The target is a peptidase from Propionibacteriales, possibly a single domain of it: MTRHRDRHGRGRRGPMAVPTDPKVPVLRTRRERFDDIALGIVTEIDGRWQSRLGLIEYAVEESPDIPKDWTVEDHIPLGSLERGSGAKPARLVIYRRPIEHRCHTRSEVEAMVLMVVVEQVADLLGIDAEDVDPRYQP

The starting binder is a 116-residue nanobody: QVQLQESGGGLVQAGGSLRLSCVASGRTLMILEMVWFRQAPGKERKFVAAIDGGYTKYAESVKGRFTISRDNAKNTVHLQMNSLKPEDTAVYYCHSYDGVRGRDYWGKGTQVTVSS

Residues are numbered sequentially along each chain, without an antibody numbering scheme. All structures and mutation effects here are computational predictions, with nothing measured.

In CDR1, the binder's M30 and I31 cover a largely hydrophobic patch including target L78, M112 and M115. In CDR2, binder A50, D52 and K57 surround target W70, while D52 forms a salt bridge with target R102. Binder V35, F37 and F47 meet target V72. In CDR3, G99 hydrogen-bonds backbone to backbone with target L78, beside V100. Binder R27 and R101 both pair with target E119.

Mutations always refer to the binder. Each variant is compared with the parent, the best design so far, which carries forward unless replaced.

## Variant 1

G53→A + Y97→R + D104→M appears to impair predicted binding severely. In the parent, Y97 rests against target H75 and D104 hydrogen-bonds to it. The variant has no reliable pose, but changing both partners of this histidine may remove its aromatic and polar support together.

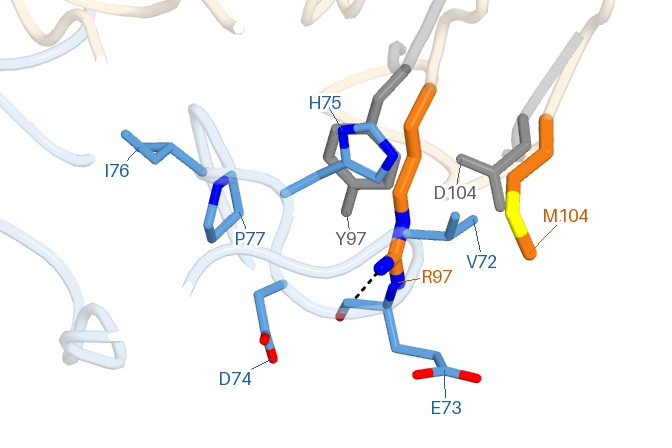
Y97→R and D104→M near target H75 and I76, with old side chains gray, new ones orange and target residues blue. Throughout, dashed lines are the polar contacts of just the one model drawn; the text goes by what most predictions agree on, which may be fewer bonds.

## Variant 2

If Y55→E + H95→N is introduced, the predicted verdict is a large impairment. Y55 lies against target H101 and hydrogen-bonds to it, whereas H95 only grazes target H75. Trading the ring for a carboxylate may cost packing, though no dependable pose emerges to confirm this.

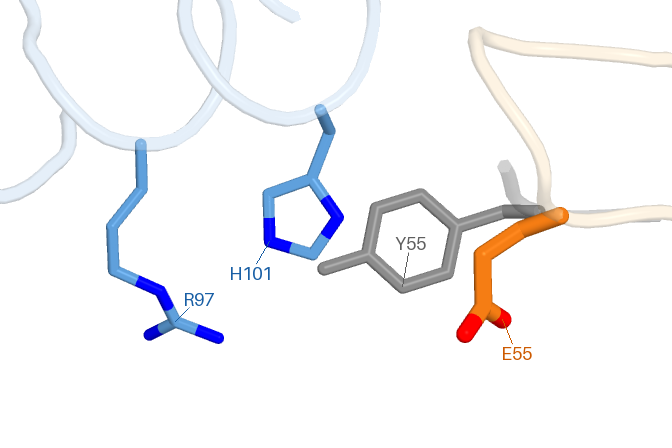
Y55→E, overlaid on the parent's pose, near target R97 and H101.

## Variant 3

Logged I31→L + E33→D. Predicted affinity: worsened. I31 fits among target L78, M112 and M115, and E33 brushes target H75, I76 and their neighbors. Both mutations preserve chemical character, yet the pose becomes uncertain, suggesting that branching or reach matters.

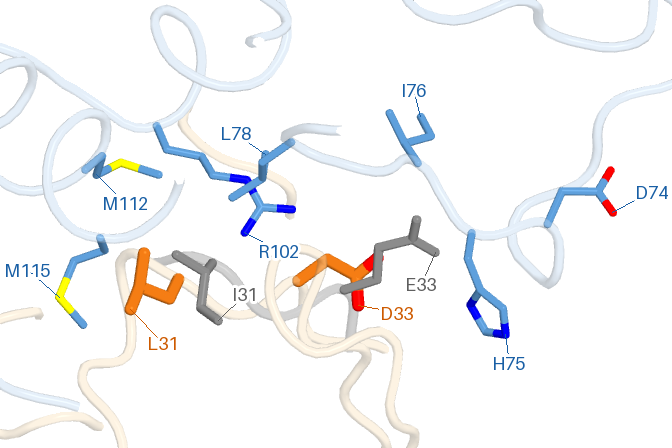
I31→L and E33→D near target H75, I76, L78, M112 and M115.

## Variant 4

Flagging M30→L + I31→L + Y55→R, predicted to be looser than the parent. These alter the contacts of M30 with target R102, C103, E108 and M112, of I31 with the hydrophobic patch, and of Y55 with target H101. No pose is trustworthy. I31→L recurs from variant 3, making it a suspect without isolating it.

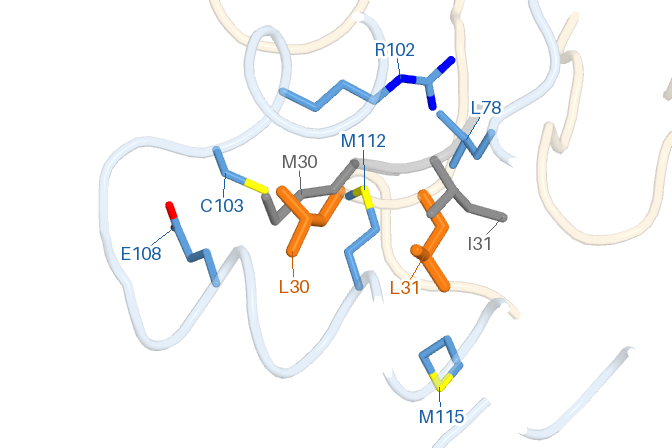
M30→L and I31→L near target L78, C103, E108, M112 and M115.

## Variant 5

With I31→N + D52→K + G53→V, we expect much looser binding. Asparagine brings a polar group to the hydrophobic patch, lysine puts a positive charge where D52 pairs with target R102, and valine adds bulk near target H101. Any of these could explain the failure to dock convincingly.

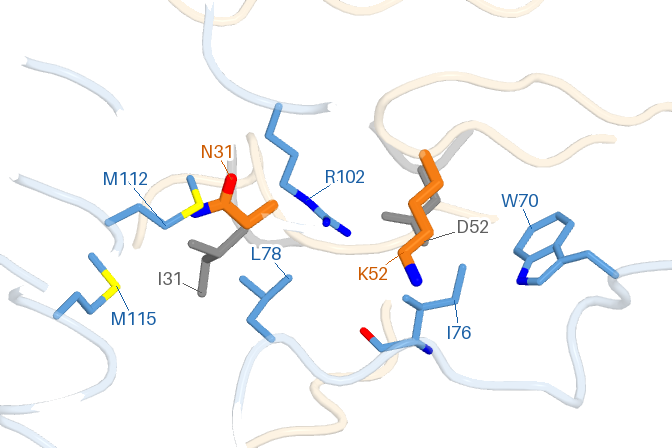
I31→N and D52→K, overlaid on the parent's pose, near target W70, L78, R102 and M115.

## Variant 6

Modeled here is Y55→I + G99→W, which appears to weaken binding greatly. Isoleucine lacks the ring that Y55 offers target H101. G99 lies close enough to bond with the backbone of target L78, probably leaving little room for tryptophan. The variant's placement is unresolved.

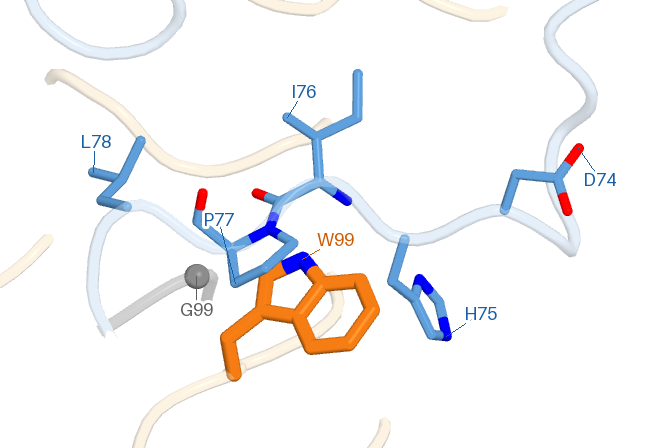
G99→W, overlaid on the parent's pose, near target I76, P77 and L78.

## Variant 7

For E33→L + D52→Y, the predicted verdict is a severe impairment, without a credible pose. Two acids near target R102 disappear, including its salt-bridge partner. Tyrosine may also be too large for the space D52 occupies beside target W70.

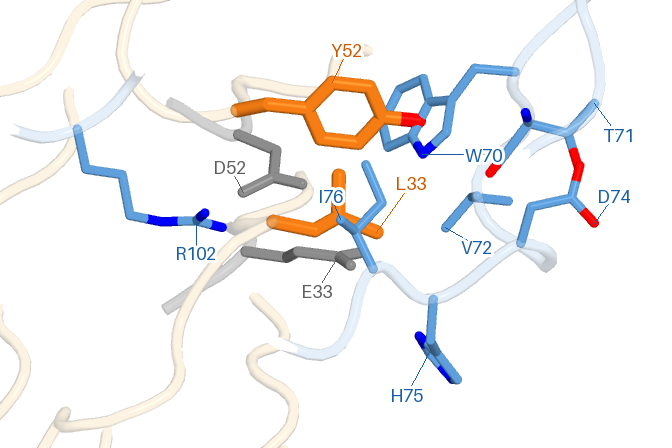
E33→L and D52→Y, overlaid on the parent's pose, near target W70, H75, I76 and R102.

## Variant 8

Logged D52→P + V100→I. Predicted affinity: greatly improved, making this the new parent. P52 gives up the salt bridge with target R102 but keeps contact with target W70 and adds I66. I100 retains valine's contacts with target L78, V116 and E119, and its extra carbon reaches M115.

Both mutations plausibly improve nonpolar packing, and proline may also stiffen CDR2. Their shares are unknown, but the salt bridge is evidently dispensable in this combination.

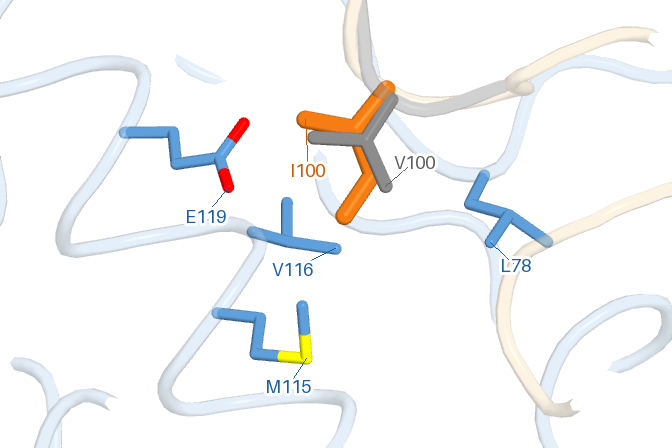
V100→I among target L78, M115, V116 and E119.

## Variant 9

Flagging P52→S + I100→Y, expected to be far looser than the parent. Serine offers less nonpolar surface to target I66 and W70, and tyrosine may overfill the site between target L78 and V116. With no reliable pose, both explanations remain guesses.

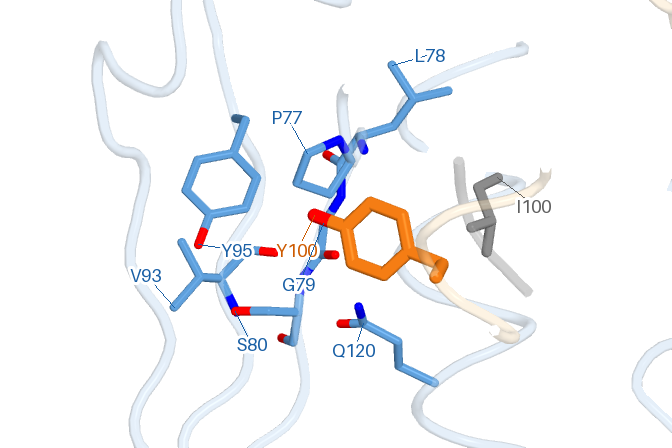
I100→Y, overlaid on the parent's pose, near target L78, G79 and Q120.

## Variant 10

If we introduce G26→N + M30→F + L32→F, predicted binding falls sharply and the pose becomes uncertain. G26 and L32 have no consistent target contact, while M30 nestles against target C103, E108 and M112. A rigid ring may fit poorly where flexible methionine sits.

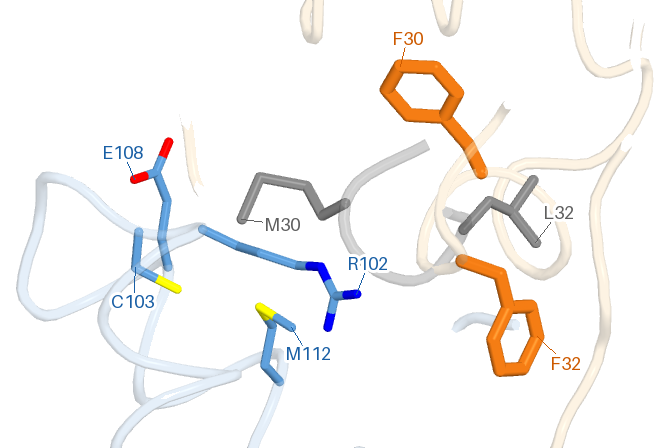
M30→F and L32→F, overlaid on the parent's pose, near target R102, C103, E108 and M112.

## Variant 11

Modeled next is M30→L + I100→V, which appears to impair binding. L30 keeps methionine's contacts with target C103, E108 and M112, whereas V100 no longer reaches target M115. That points toward the shortened side chain at 100, although leucine could also fit less well.

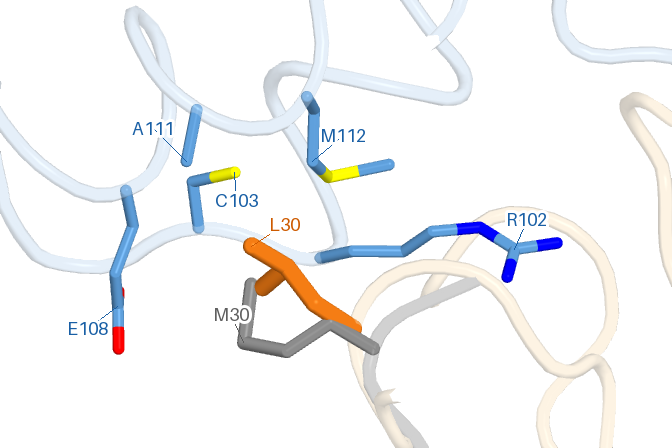
M30→L near target C103, E108 and M112.

## Variant 12

With I31→K + Y55→W + K57→I, the predicted verdict is a large impairment. Lysine places a charge against target L78 and M115, and isoleucine replaces the long chain lying along target W70. Y55, now just skimming target I66, becomes bulkier. No clear pose separates these effects.

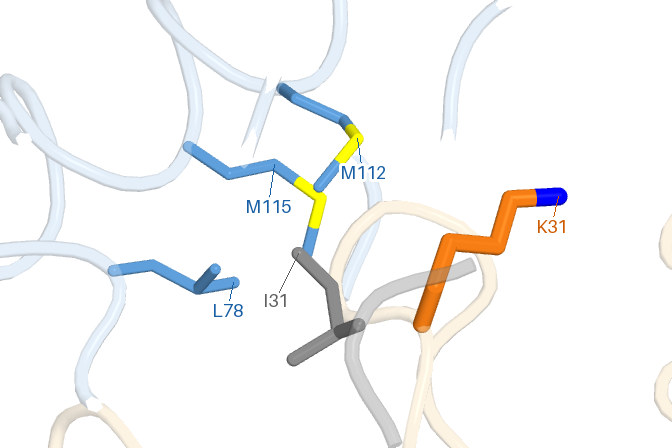
I31→K, overlaid on the parent's pose, near target L78, M112 and M115.

## Variant 13

Logged R27→K + T28→V + G53→N. Predicted affinity: much worse, with no settled pose. In this parent, R27 bonds to target E119 and Y136, which lysine may struggle to bridge. T28 touches target M115 and bonds through its backbone to P138. G53 skirts target I66, H101 and R102, and every replacement there has accompanied a large loss, hinting at tight space or a need for glycine's flexibility.

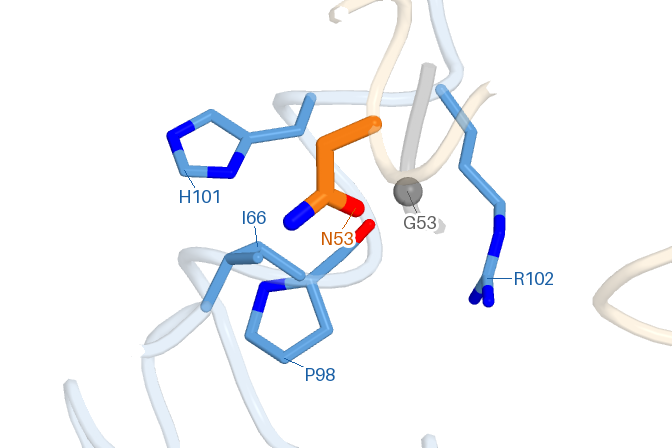
G53→N, overlaid on the parent's pose, near target I66, H101 and R102.

## Variant 14

Flagging L32→F + Y55→F + Y97→F, predicted to be tighter than the parent, which it replaces. F55 settles against target I66, where tyrosine made only glancing contact. F97 stays against target H75, and F32 lightly touches target R102. Two hydrogen bonds also appear, from binder E33 to the backbone of target I76 and from the backbone of binder P52 to target R102.

Losing the hydroxyl may suit position 55 to its nonpolar neighbor, but no single mutation can be credited.

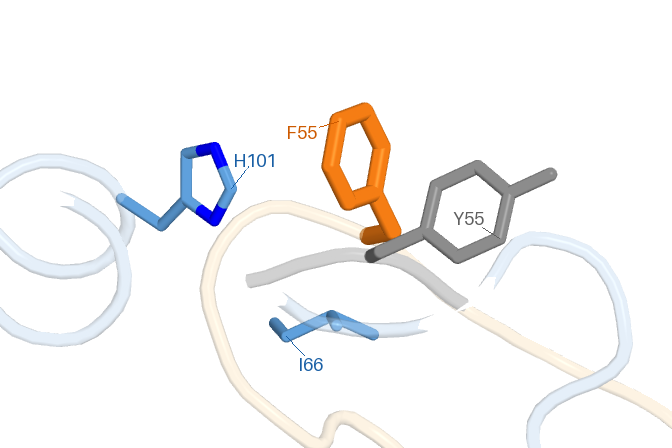
Y55→F near target I66 and H101.

## Variant 15

With G26→N + M30→F, we expect much looser binding. G26 sits at the margin by target P138, while M30 touches target E108 and M112 and bonds through its backbone to R102. As in variant 10, which shares both mutations, no convincing pose forms.

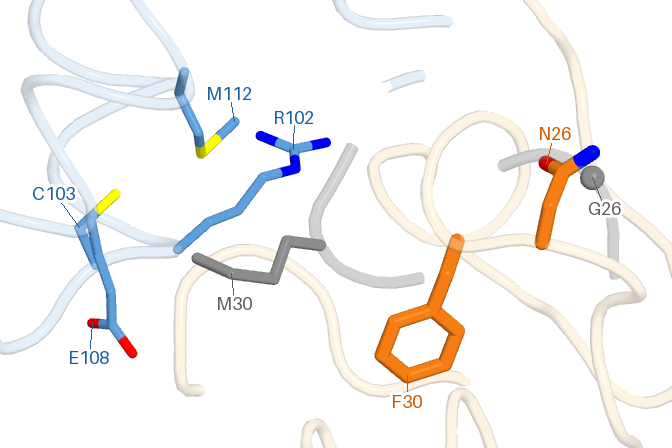
G26→N and M30→F, overlaid on the parent's pose, near target R102, E108 and M112.

## Variant 16

Modeled here is G26→N + T28→S, which appears to leave binding about the same, so the parent stays. N26 remains marginal, and S28 preserves both the contact with target M115 and the backbone bond to P138, which needs no particular side chain. Tolerance of G26→N here implicates M30→F in variants 10 and 15.

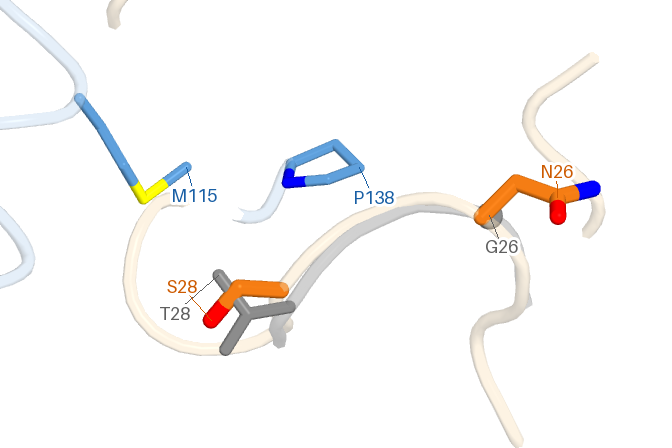
G26→N and T28→S near target M115 and P138.

## Variant 17

If T28→S + F97→Y + I100→V is introduced, the predicted verdict is impairment, and the parent stays. Y97 still meets target H75, but S28 and V100 both lose contact with target M115. Binder E33 also stops resting against target I76, while binder R27 gains a hydrogen bond to target Y136. Together with variant 11, this suggests that covering M115 matters.

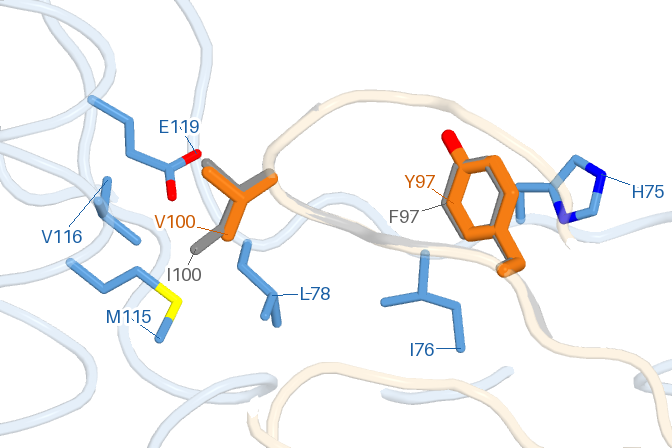
F97→Y and I100→V near target H75, L78, M115 and V116.

## What this target wants

The best design is variant 14, carrying L32→F + D52→P + Y55→F + Y97→F + V100→I. It has a confidently modeled interface and is predicted to bind far better than the start.

Its sequence is: QVQLQESGGGLVQAGGSLRLSCVASGRTLMIFEMVWFRQAPGKERKFVAAIPGGFTKYAESVKGRFTISRDNAKNTVHLQMNSLKPEDTAVYYCHSFDGIRGRDYWGKGTQVTVSS

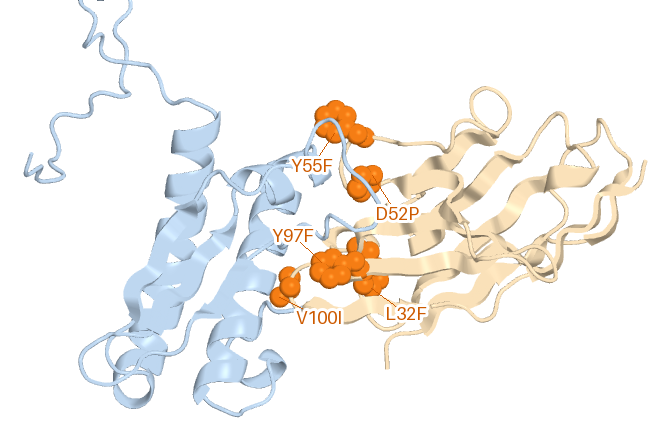
The final complex, with the target pale blue, the binder pale orange and side chains that differ from the start as orange spheres.

The predictions favor closely fitted aliphatic side chains over target L78, M112, M115 and V116: methionine at binder position 30 and isoleucine at 31 and 100. Around target I66 and W70, they favor compact proline at 52 and phenylalanine at 55, with lysine retained at 57. Phenylalanine at 97 suits target H75.

The best model also keeps binder V35, F37 and F47 against target V72, and binder R27 and R101 paired with target E119. Binder T28, E33 and G99 hydrogen-bond to the target's backbone. These contacts persist, but their individual importance is untested.

The predictions disfavor phenylalanine at binder position 30, polar or charged residues at 31, side chains at glycines 53 and 99, and either valine or tyrosine in place of I100. Because every variant combines mutations, these cautions are inferences, best supported for M30→F and I100→V.